Student: What is the starting design, and how does it sit?

Tutor: It is an antibody Fv against acyl carrier protein from Burkholderiales. Every structure and binding effect here is a computed prediction, not a measurement.

Student: Here is the target: MTTTTLAGIRQAVIDSVQAIAPEADFAALDPRRPFREELDLDSFDFLNVLIELHARLGVEIPEADYARVGTLEALLAYLAARLDARSGP

And the starting Fv: VH: EVQLVESGGGVVQPGGSLRLSCVASGFTSSDDGINWVRQAPGKGLEWVAFVWLGGNQKYYAESVRGRFTISRDDSKNTVFLQMDSLRPEDTAIYYCAKQGTYVKPNSVVYVMDHWGQGTLVTVSS VL: QSALTQPASVSGSPGQSITISCTGTSSDVRDLDHASWYRQHPGEAPKAIIFDVSKRLSGISNRFSGSKFGNTASLTISGLQAEDEADYYCAADGSKYATLFGGGTKVTVL

This is the structural model for those sequences.
């Protein structure tokens, strides 16, 4: 299974967060709340998660878009759009 | 086309156990999930539990947490609901419902787009 | 007690339009951004009719429309017909991946 499915993207996010915060409990995460607060990540941790996502998915999230990816739901939608746009319709 | 069939309902005494099955036929996507939703006689719909088909995450309503366990067997396209420590208030028709997934530019939207016909669980002394 | 409030019943005559409201708390208003509606005929399983506030499921008549204003989602049935007589439930996203259902509205066609 490729990482381009939503399920694959979700797993890549889980893996990226766990690489930075191994104790993170994704079952307890509310996808519509700020995931930094839900997972107790500071701004440095957040940046490192985005670096991990870049390594896993090939998507670099510019600083101008950080406000758009603050919840798990928003991050998943953003990554799906970026991966879909790169591969076309 | 997706079809869902529940089974395993029956009559059980308080404190007893039952295991419900939800067999999916037709196509299911790893991006989807399966919900259990119950409806007590003459009452409305109450969400019970959810599991992703393409992941290990499982979720439960507070009213059943610690008593019910959702699981799946992908080789049989089957989702289970193990119900332990049953109470009279668990009496209901239990539906399984497939959660369809739709991606928008800034959000992911879910809807229970396919439902089984339900299986009746009666907990009485 | 439901986190989403619906009227217990709504009635109308054939050909009329009716509206069913679904109101949440302040935190539920944010969850109403993706409100959905389910119809249940007597003795049958629920069937999704509207999701993402206003999008109709495939095969659902354009007589069904959805909207949202503030912390209230609404389902409108225009051109009311006898087969519209059913129970209608709104739903919204709860915490995590929970689904919150309204208490249901019985629609009666006079």
């Amino acid at each position: 299974m490729t990482t381009t499915t939503l399920a694959g993207i979700r797993q890549a996010v889980i893996d990226s967060v766990q690489a930075i915060a191994p104790e993170a409990d994704f079952a307890a995460l509310d996808p519509r709340r700020p995931f930094r607060e839900e997972l107790d990540l500071d701004s440095f941790d957040f940046l490192n998660v985005l670096i991990e996502l870049h390594a896993r998915l090939g998507v670099e999230i510019p600083e101008a878009d950080y406000a758009r990816v603050g919840t798990l739901e928003a991050l998943l939608a953003y990554l799906a759009a970026r991966l879909d746009a790169r591969s076309g319709p | 086309e997706v079809q869902l069939v529940e089974s395993g309902g029956g009559v059980v005494q308080p404190g007893g156990s039952l295991r419900l099955s939800c067999v999916a036929s037709g196509f299911t996507s790893s991006d989807d999930g399966i919900n259990w939703v119950r409806q007590a006689p003459g009452k409305g719909l109450e969400w019970v539990a959810f599991v992703w088909l393409g992941g290990n995450q499982k979720y439960y309503a507070e009213s059943v947490r610690g008593r019910f366990t959702i699981s799946r067997d992908d080789s049989k396209n089957t989702v289970f609901l193990q119900m332990d420590s049953l109470r009279p208030e668990d009496t209901a028709i239990y539906y399984c419902a497939k959660q369809g997934t739709y991606v928008k530019p800034n959000s992911v939207v879910y809807v229970m787009d396919h439902w089984g016909q339900g299986t009746l669980v009666t907990v009485s002394s | 007690q439901s986190a989403l409030t619906q009227p217990a019943s709504v009635s109308g005559s054939p050909g009329q339009s009716i509206t069913i409201s679904c109101t949440g708390t302040s935190s539920d208003v944010r969850d109403l951004d993706h409100a959905s509606w389910y119809r249940q005929h007597p003795g049958e399983a629920p069937k999704a009719i509207i999701f993402d506030v206003s999008k109709r499921l495939s095969g659902i008549s354009n007589r069904f429309s959805g909207s949202k204003f503030g912390n209230t989602a609404s389902l409108t049935i225009s051109g009311l017909q006898a087969e519209d007589e059913a129970d209608y439930y709104c739903a919204a996203d709860g915490s995590k991946y929970a689904t919150l259902f309204g208490g249901g509205t019985k629609v009666t066609v006079l």

Tutor: Numbering is sequential along each chain. H: and L: mark the antibody's heavy and light chains, and target residues have no prefix.

The heavy chain mainly covers helices. H:Asp31 hydrogen-bonds to the backbone of Leu6 and Ala7, H:Trp52 lies against Arg10, and H:Val103 and H:Val108 cover Leu6 and Ala77. The light chain's CDR-L3 follows a target loop, with L:Lys96 at Ala28 and Asp30, L:Tyr97 against Pro31, and L:Asp93 salt-bridged to Arg32.

Student: What does H:Pro105Leu + L:Gly94Thr do?

Tutor: It is predicted to bind far worse. The original residues only graze the target, H:Pro105 at Ala77 and Tyr78, and L:Gly94 at Asp30. Proline and glycine often shape loops, which may matter here, but the variant has no reliable placement to inspect.

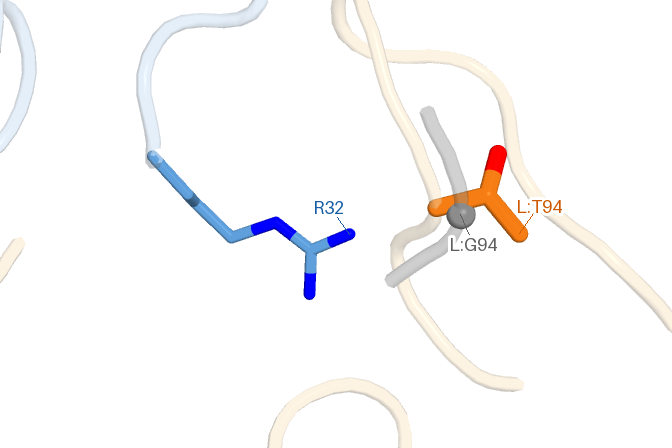
L:Gly94Thr is shown with Arg32, with the old side chain gray, the new one orange and target residues blue. These views use one predicted model apiece and draw its polar contacts as dashes; a bond that most other predictions lack is treated as absent in the text.

Student: And H:Ser30Gly + H:Asn106Arg + L:Gly94Pro?

Tutor: Predicted affinity decreases sharply. All three sites were peripheral, and the variant's position is uncertain. An arginine at H:106 might be repelled by nearby Arg68, and losing L:Gly94 again could strain its loop.

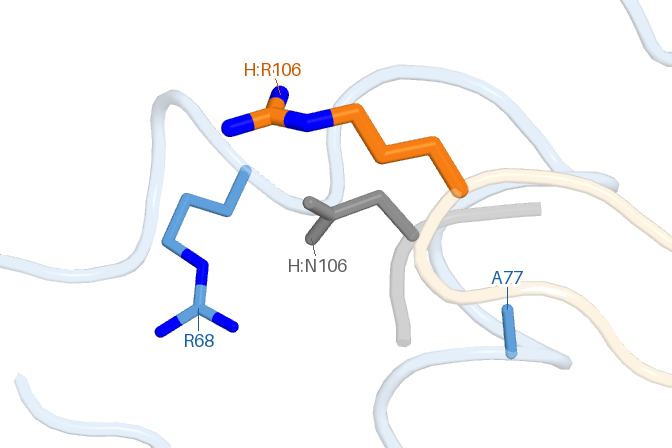
H:Asn106Arg is shown with Arg68 and Ala77.

Student: What about H:Asp31Asn + H:Ser107Thr + L:Tyr97His?

Tutor: This is predicted to bind much more weakly. The changes look mild, but each alters an established contact: H:Asp31 with Leu6 and Ala7, H:Ser107 with Glu73, and L:Tyr97 with Pro31. With no dependable model, I cannot say which matters most.

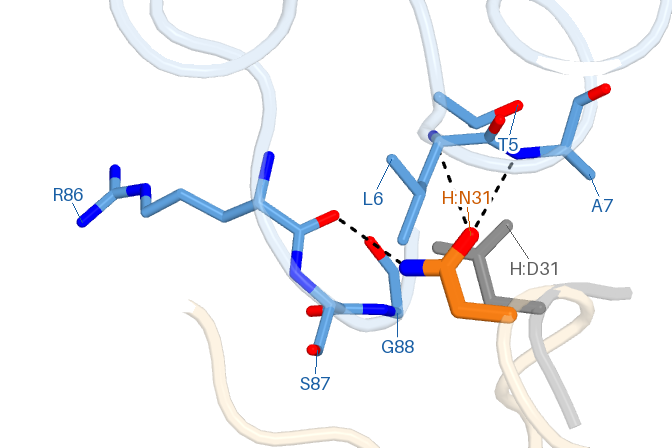
H:Asp31Asn is shown with target residues including Thr5, Leu6 and Ala7.

Student: How does H:Pro105Glu + L:Lys96Arg fare?

Tutor: Predicted affinity is essentially unchanged, so we keep the starting design. H:Glu105 brushes Arg68 and Ala77. L:Arg96 still meets Ala28 but lacks the lysine's contacts with Asp30. Apparently neither the proline nor the lysine is indispensable.

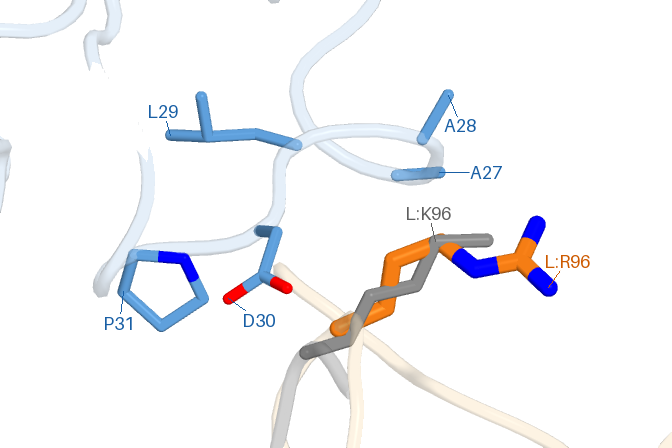
L:Lys96Arg is shown with the loop from Ala27 to Pro31.

Student: What happens with H:Val108Ile + L:Tyr97Asp?

Tutor: The variant is predicted to bind far worse, and cannot be placed with confidence. Isoleucine may crowd the spot valine filled among Leu6, Glu73 and Ala77, while aspartate removes the ring that covered Pro31.

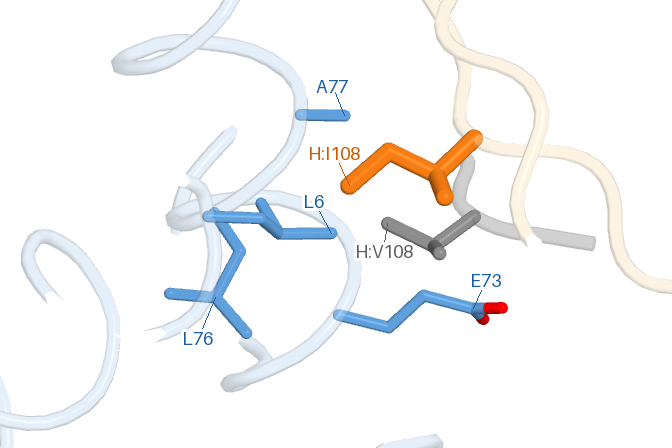
H:Val108Ile is shown with Leu6, Glu73, Leu76 and Ala77.

Student: And H:Ser30Arg + H:Thr101Gln + L:Ser95Val?

Tutor: There is a large decrease in predicted affinity. H:Ser30 skimmed Thr5 and Ala7, H:Thr101 skimmed Leu6, and L:Ser95 lay beside Asp30. Every replacement is bulkier, so crowding is possible, but the modelled complex is too uncertain to tell.

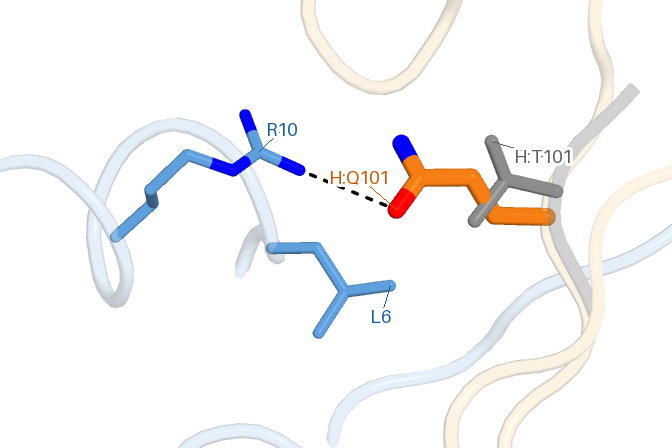
H:Thr101Gln is shown with Leu6 and Arg10.

Student: What of H:Ser30Thr + H:Gly54Leu + H:Pro105Phe?

Tutor: It is predicted to bind much more weakly, and no trustworthy arrangement emerges. H:Gly54 in CDR-H2 sat just beside Ala7, perhaps with no room for leucine. The slight original contacts at the other sites explain little.

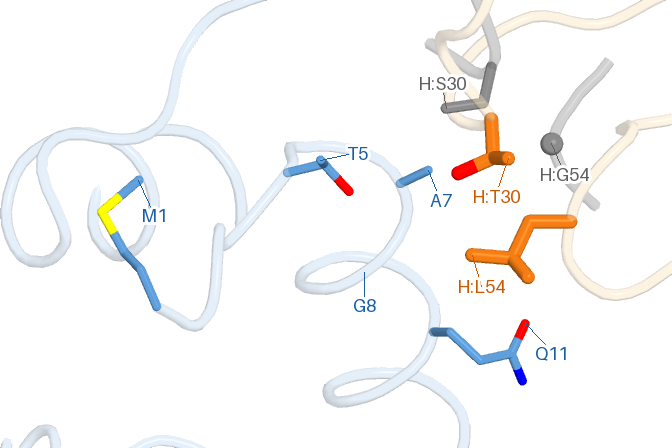
H:Gly54Leu and H:Ser30Thr are shown with target residues including Thr5, Ala7 and Gln11.

Student: What does H:Ser107Arg + L:Ser95Ala do?

Tutor: Predicted affinity increases, and this becomes the working design. H:Arg107 leaves the serine's contact with Glu73 and only brushes Ala77, while L:Ala95 still grazes Asp30. The gains appear elsewhere: L:Arg30 forms a salt bridge with Asp30, and L:Tyr97 touches and hydrogen-bonds to Glu73. The pair may let the loops settle more favorably.

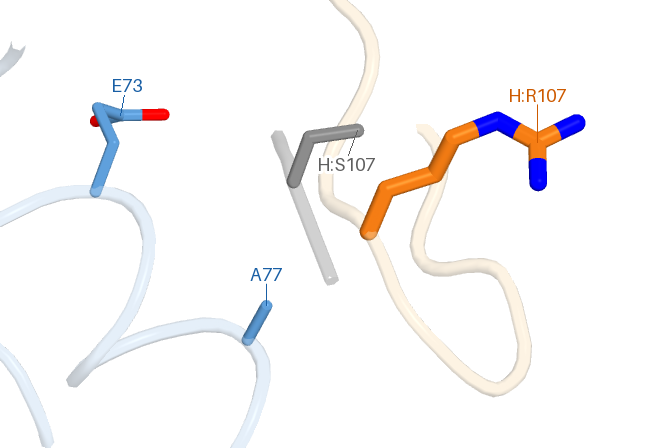
H:Ser107Arg is shown with Glu73 and Ala77.

Student: From there, what about H:Tyr110Phe + L:Asp93Leu + L:Lys96Gly?

Tutor: That is predicted to bind far worse than the working design. H:Tyr110 in CDR-H3 hydrogen-bonded to Arg10 and Glu73, whereas phenylalanine lacks the hydroxyl and makes no lasting contact. L:Leu93 trades the Arg32 salt bridge for contact with Pro31 and Arg32, and L:Gly96 forms a backbone hydrogen bond with Leu29. The recently gained bonds from L:Arg30 and L:Tyr97 disappear.

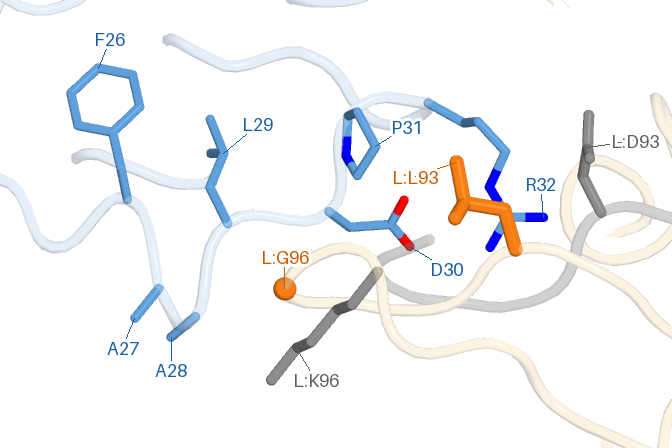
L:Lys96Gly and L:Asp93Leu are shown with the stretch from Phe26 to Arg32.

Student: And H:Asn106Asp + L:Asp93Leu + L:Lys96Gly?

Tutor: This one is predicted to bind more tightly and becomes the working design. L:Gly96 again pairs its backbone with Leu29, L:Leu93 grazes Pro31, and H:Asp106 lightly meets Ala74 and Ala77. New contacts include H:Gln57 with Ile14 and H:Arg107 with Glu73.

The light-chain mutations match the previous variant's, which suggests that losing the H:Tyr110 hydroxyl was costly there. H:106 also differs, though, so the comparison is imperfect.

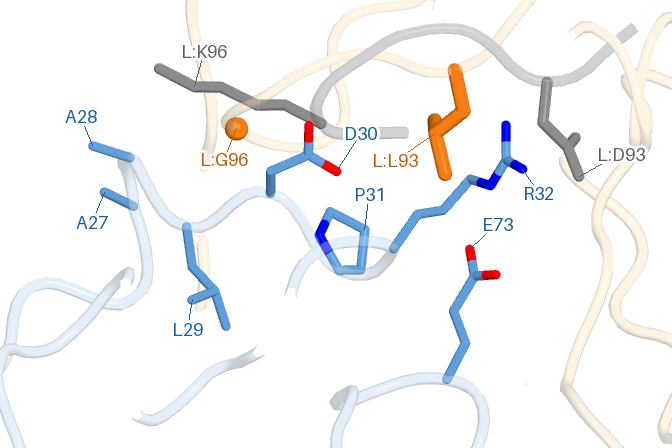
L:Lys96Gly and L:Asp93Leu are shown with Ala27 through Arg32 and Glu73.

Student: How does H:Trp52Glu + H:Arg107Asn compare?

Tutor: It is predicted to bind worse. H:Glu52 makes a salt bridge with Arg10 and touches Ala7, but H:Asn107 has only a glancing contact with Glu73. Hydrogen bonds from H:Asp31 to Ala7 and from H:Val108 to Glu73 vanish, as does H:Tyr59's contact with Ala27. The new charge pair seems not to repay those losses and that of tryptophan's broad surface.

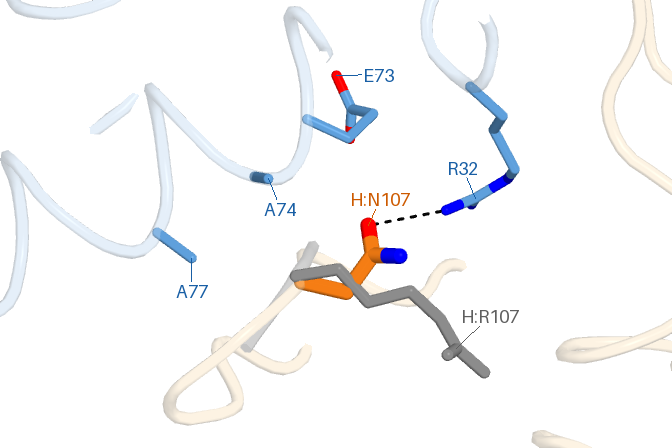
H:Arg107Asn is shown with Arg32, Glu73, Ala74 and Ala77.

Student: What happens with H:Asp31Met + H:Gly54Ile?

Tutor: Predicted affinity decreases greatly. H:Ile54 now rests against Ala7, but H:Met31 has no stable contact, and H:Tyr110 loses its bond to Arg10. Backbone NH groups at the start of a helix welcome an acceptor such as aspartate, and methionine is a poor substitute.

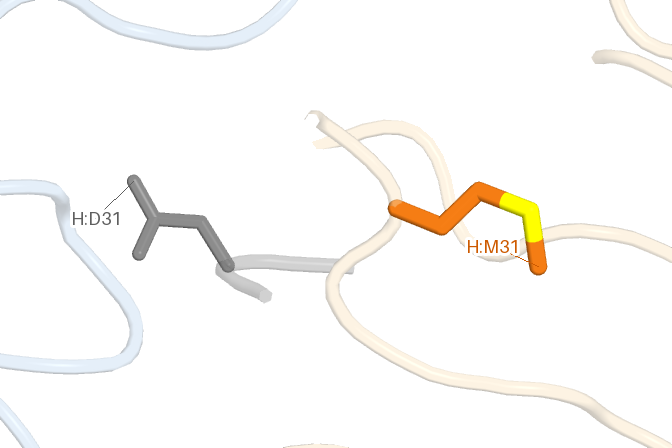
H:Asp31Met is shown with the old binder laid onto the new pose, with no target residue close enough to draw.

Student: And H:Lys104Ile + L:Tyr97Leu?

Tutor: The pair is predicted to bind much more weakly, with no reliable placement. H:Lys104 only skirted Ala77, while L:Tyr97 covered Pro31. Histidine, aspartate and leucine at L:97 have all accompanied large predicted losses, hinting that tyrosine matters, though none comes alone.

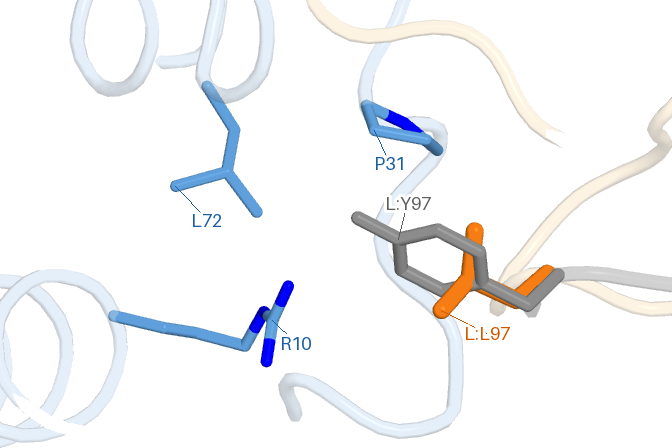
L:Tyr97Leu is shown with Arg10, Pro31 and Leu72.

Student: What about H:Asp31Ser + H:Gln57Met?

Tutor: It too is predicted to bind far worse. Serine may be too short to reach the Leu6 and Ala7 backbone, and methionine alters the contact with Ile14. The model is too uncertain to confirm either effect.

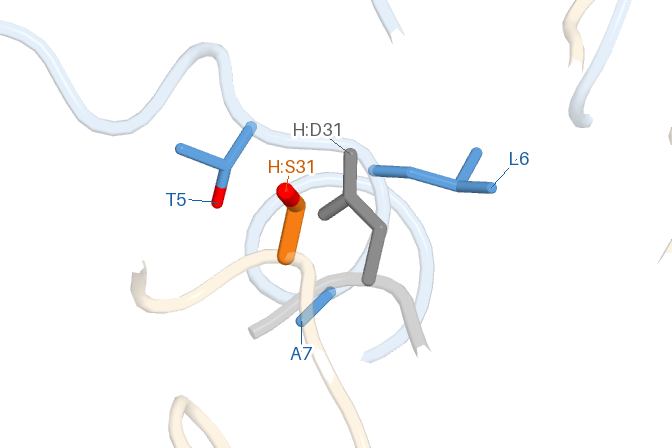
H:Asp31Ser is shown with Thr5, Leu6 and Ala7.

Student: How does H:Asp31Asn + L:Ala95Asp fare?

Tutor: Predicted affinity decreases steeply. H:Asn31 preserves the aspartate's hydrogen bonds, but L:Asp95 puts a negative charge beside Asp30, where alanine had nestled. H:Val108 also loses its Glu73 backbone bond and its contact with Leu76. Repulsion is a plausible cause, although the lost charge at H:31 could contribute.

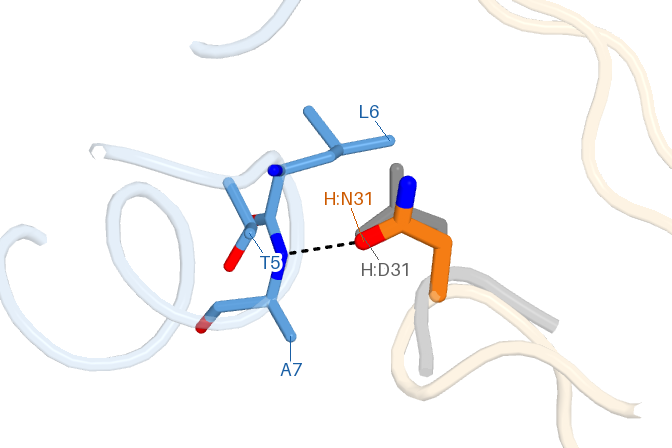
H:Asp31Asn is shown with Thr5, Leu6 and Ala7.

Student: What does L:Arg30Gly + L:His34Tyr do?

Tutor: It is predicted to bind better and becomes the working design. By this stage, L:Arg30 in CDR-L1 only grazed Arg33, and the glycine grazes Arg32. L:Tyr34 lies against Arg32 without the histidine's hydrogen bond, but the backbones of L:Asp28, L:Val29 and L:Leu93 now hydrogen-bond to that arginine. Removing a nearby positive charge and supplying a larger ring may together help it settle.

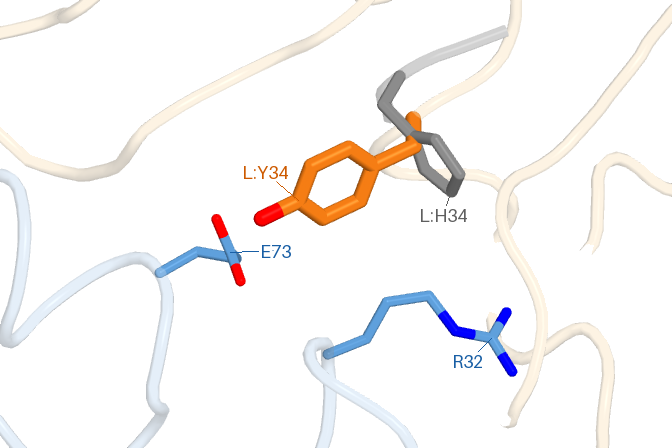
L:His34Tyr is shown with Arg32 and Glu73.

Student: Which design is best overall?

Tutor: That last one, which is predicted to bind far more tightly than the start and has a confidently modelled interface. It carries H:Asn106Asp + H:Ser107Arg + L:Arg30Gly + L:His34Tyr + L:Asp93Leu + L:Ser95Ala + L:Lys96Gly.

Its sequence is: VH: EVQLVESGGGVVQPGGSLRLSCVASGFTSSDDGINWVRQAPGKGLEWVAFVWLGGNQKYYAESVRGRFTISRDDSKNTVFLQMDSLRPEDTAIYYCAKQGTYVKPDRVVYVMDHWGQGTLVTVSS VL: QSALTQPASVSGSPGQSITISCTGTSSDVGDLDYASWYRQHPGEAPKAIIFDVSKRLSGISNRFSGSKFGNTASLTISGLQAEDEADYYCAALGAGYATLFGGGTKVTVL

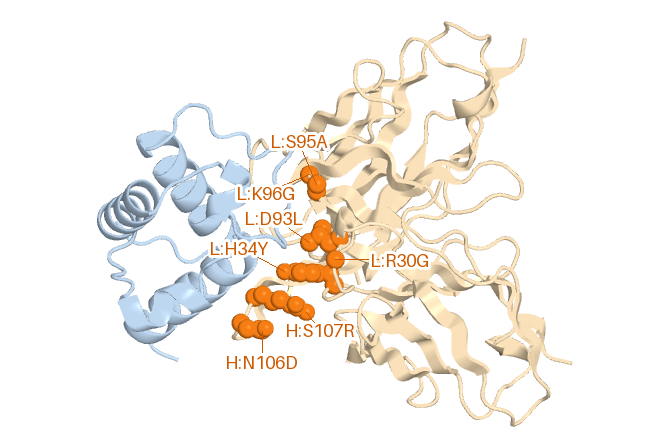
The whole final complex is shown, target pale blue and binder pale orange, with side chains that differ from the start as orange spheres.

Student: So what does this target want from a binder?

Tutor: On the helices, the predictions favor aspartate at H:31 for the Leu6 and Ala7 backbone, tryptophan at H:52 against Arg10, and compact valines at H:103 and H:108 over Leu6 and Ala77. Tyrosines at H:110 and L:97 hydrogen-bond to both Arg10 and Glu73, with H:Arg107 beside the latter.

Along the loop, they favor small residues at L:95 and L:96, leucine at L:93 against Pro31 and Arg32, and L:Tyr34 with surrounding backbone groups cradling Arg32.

They disfavor replacing H:Asp31, H:Tyr110, L:Tyr97 or L:Gly94, adding bulk at H:54, and placing an acid beside Asp30. Since every variant combines mutations, these single-position preferences remain inferences.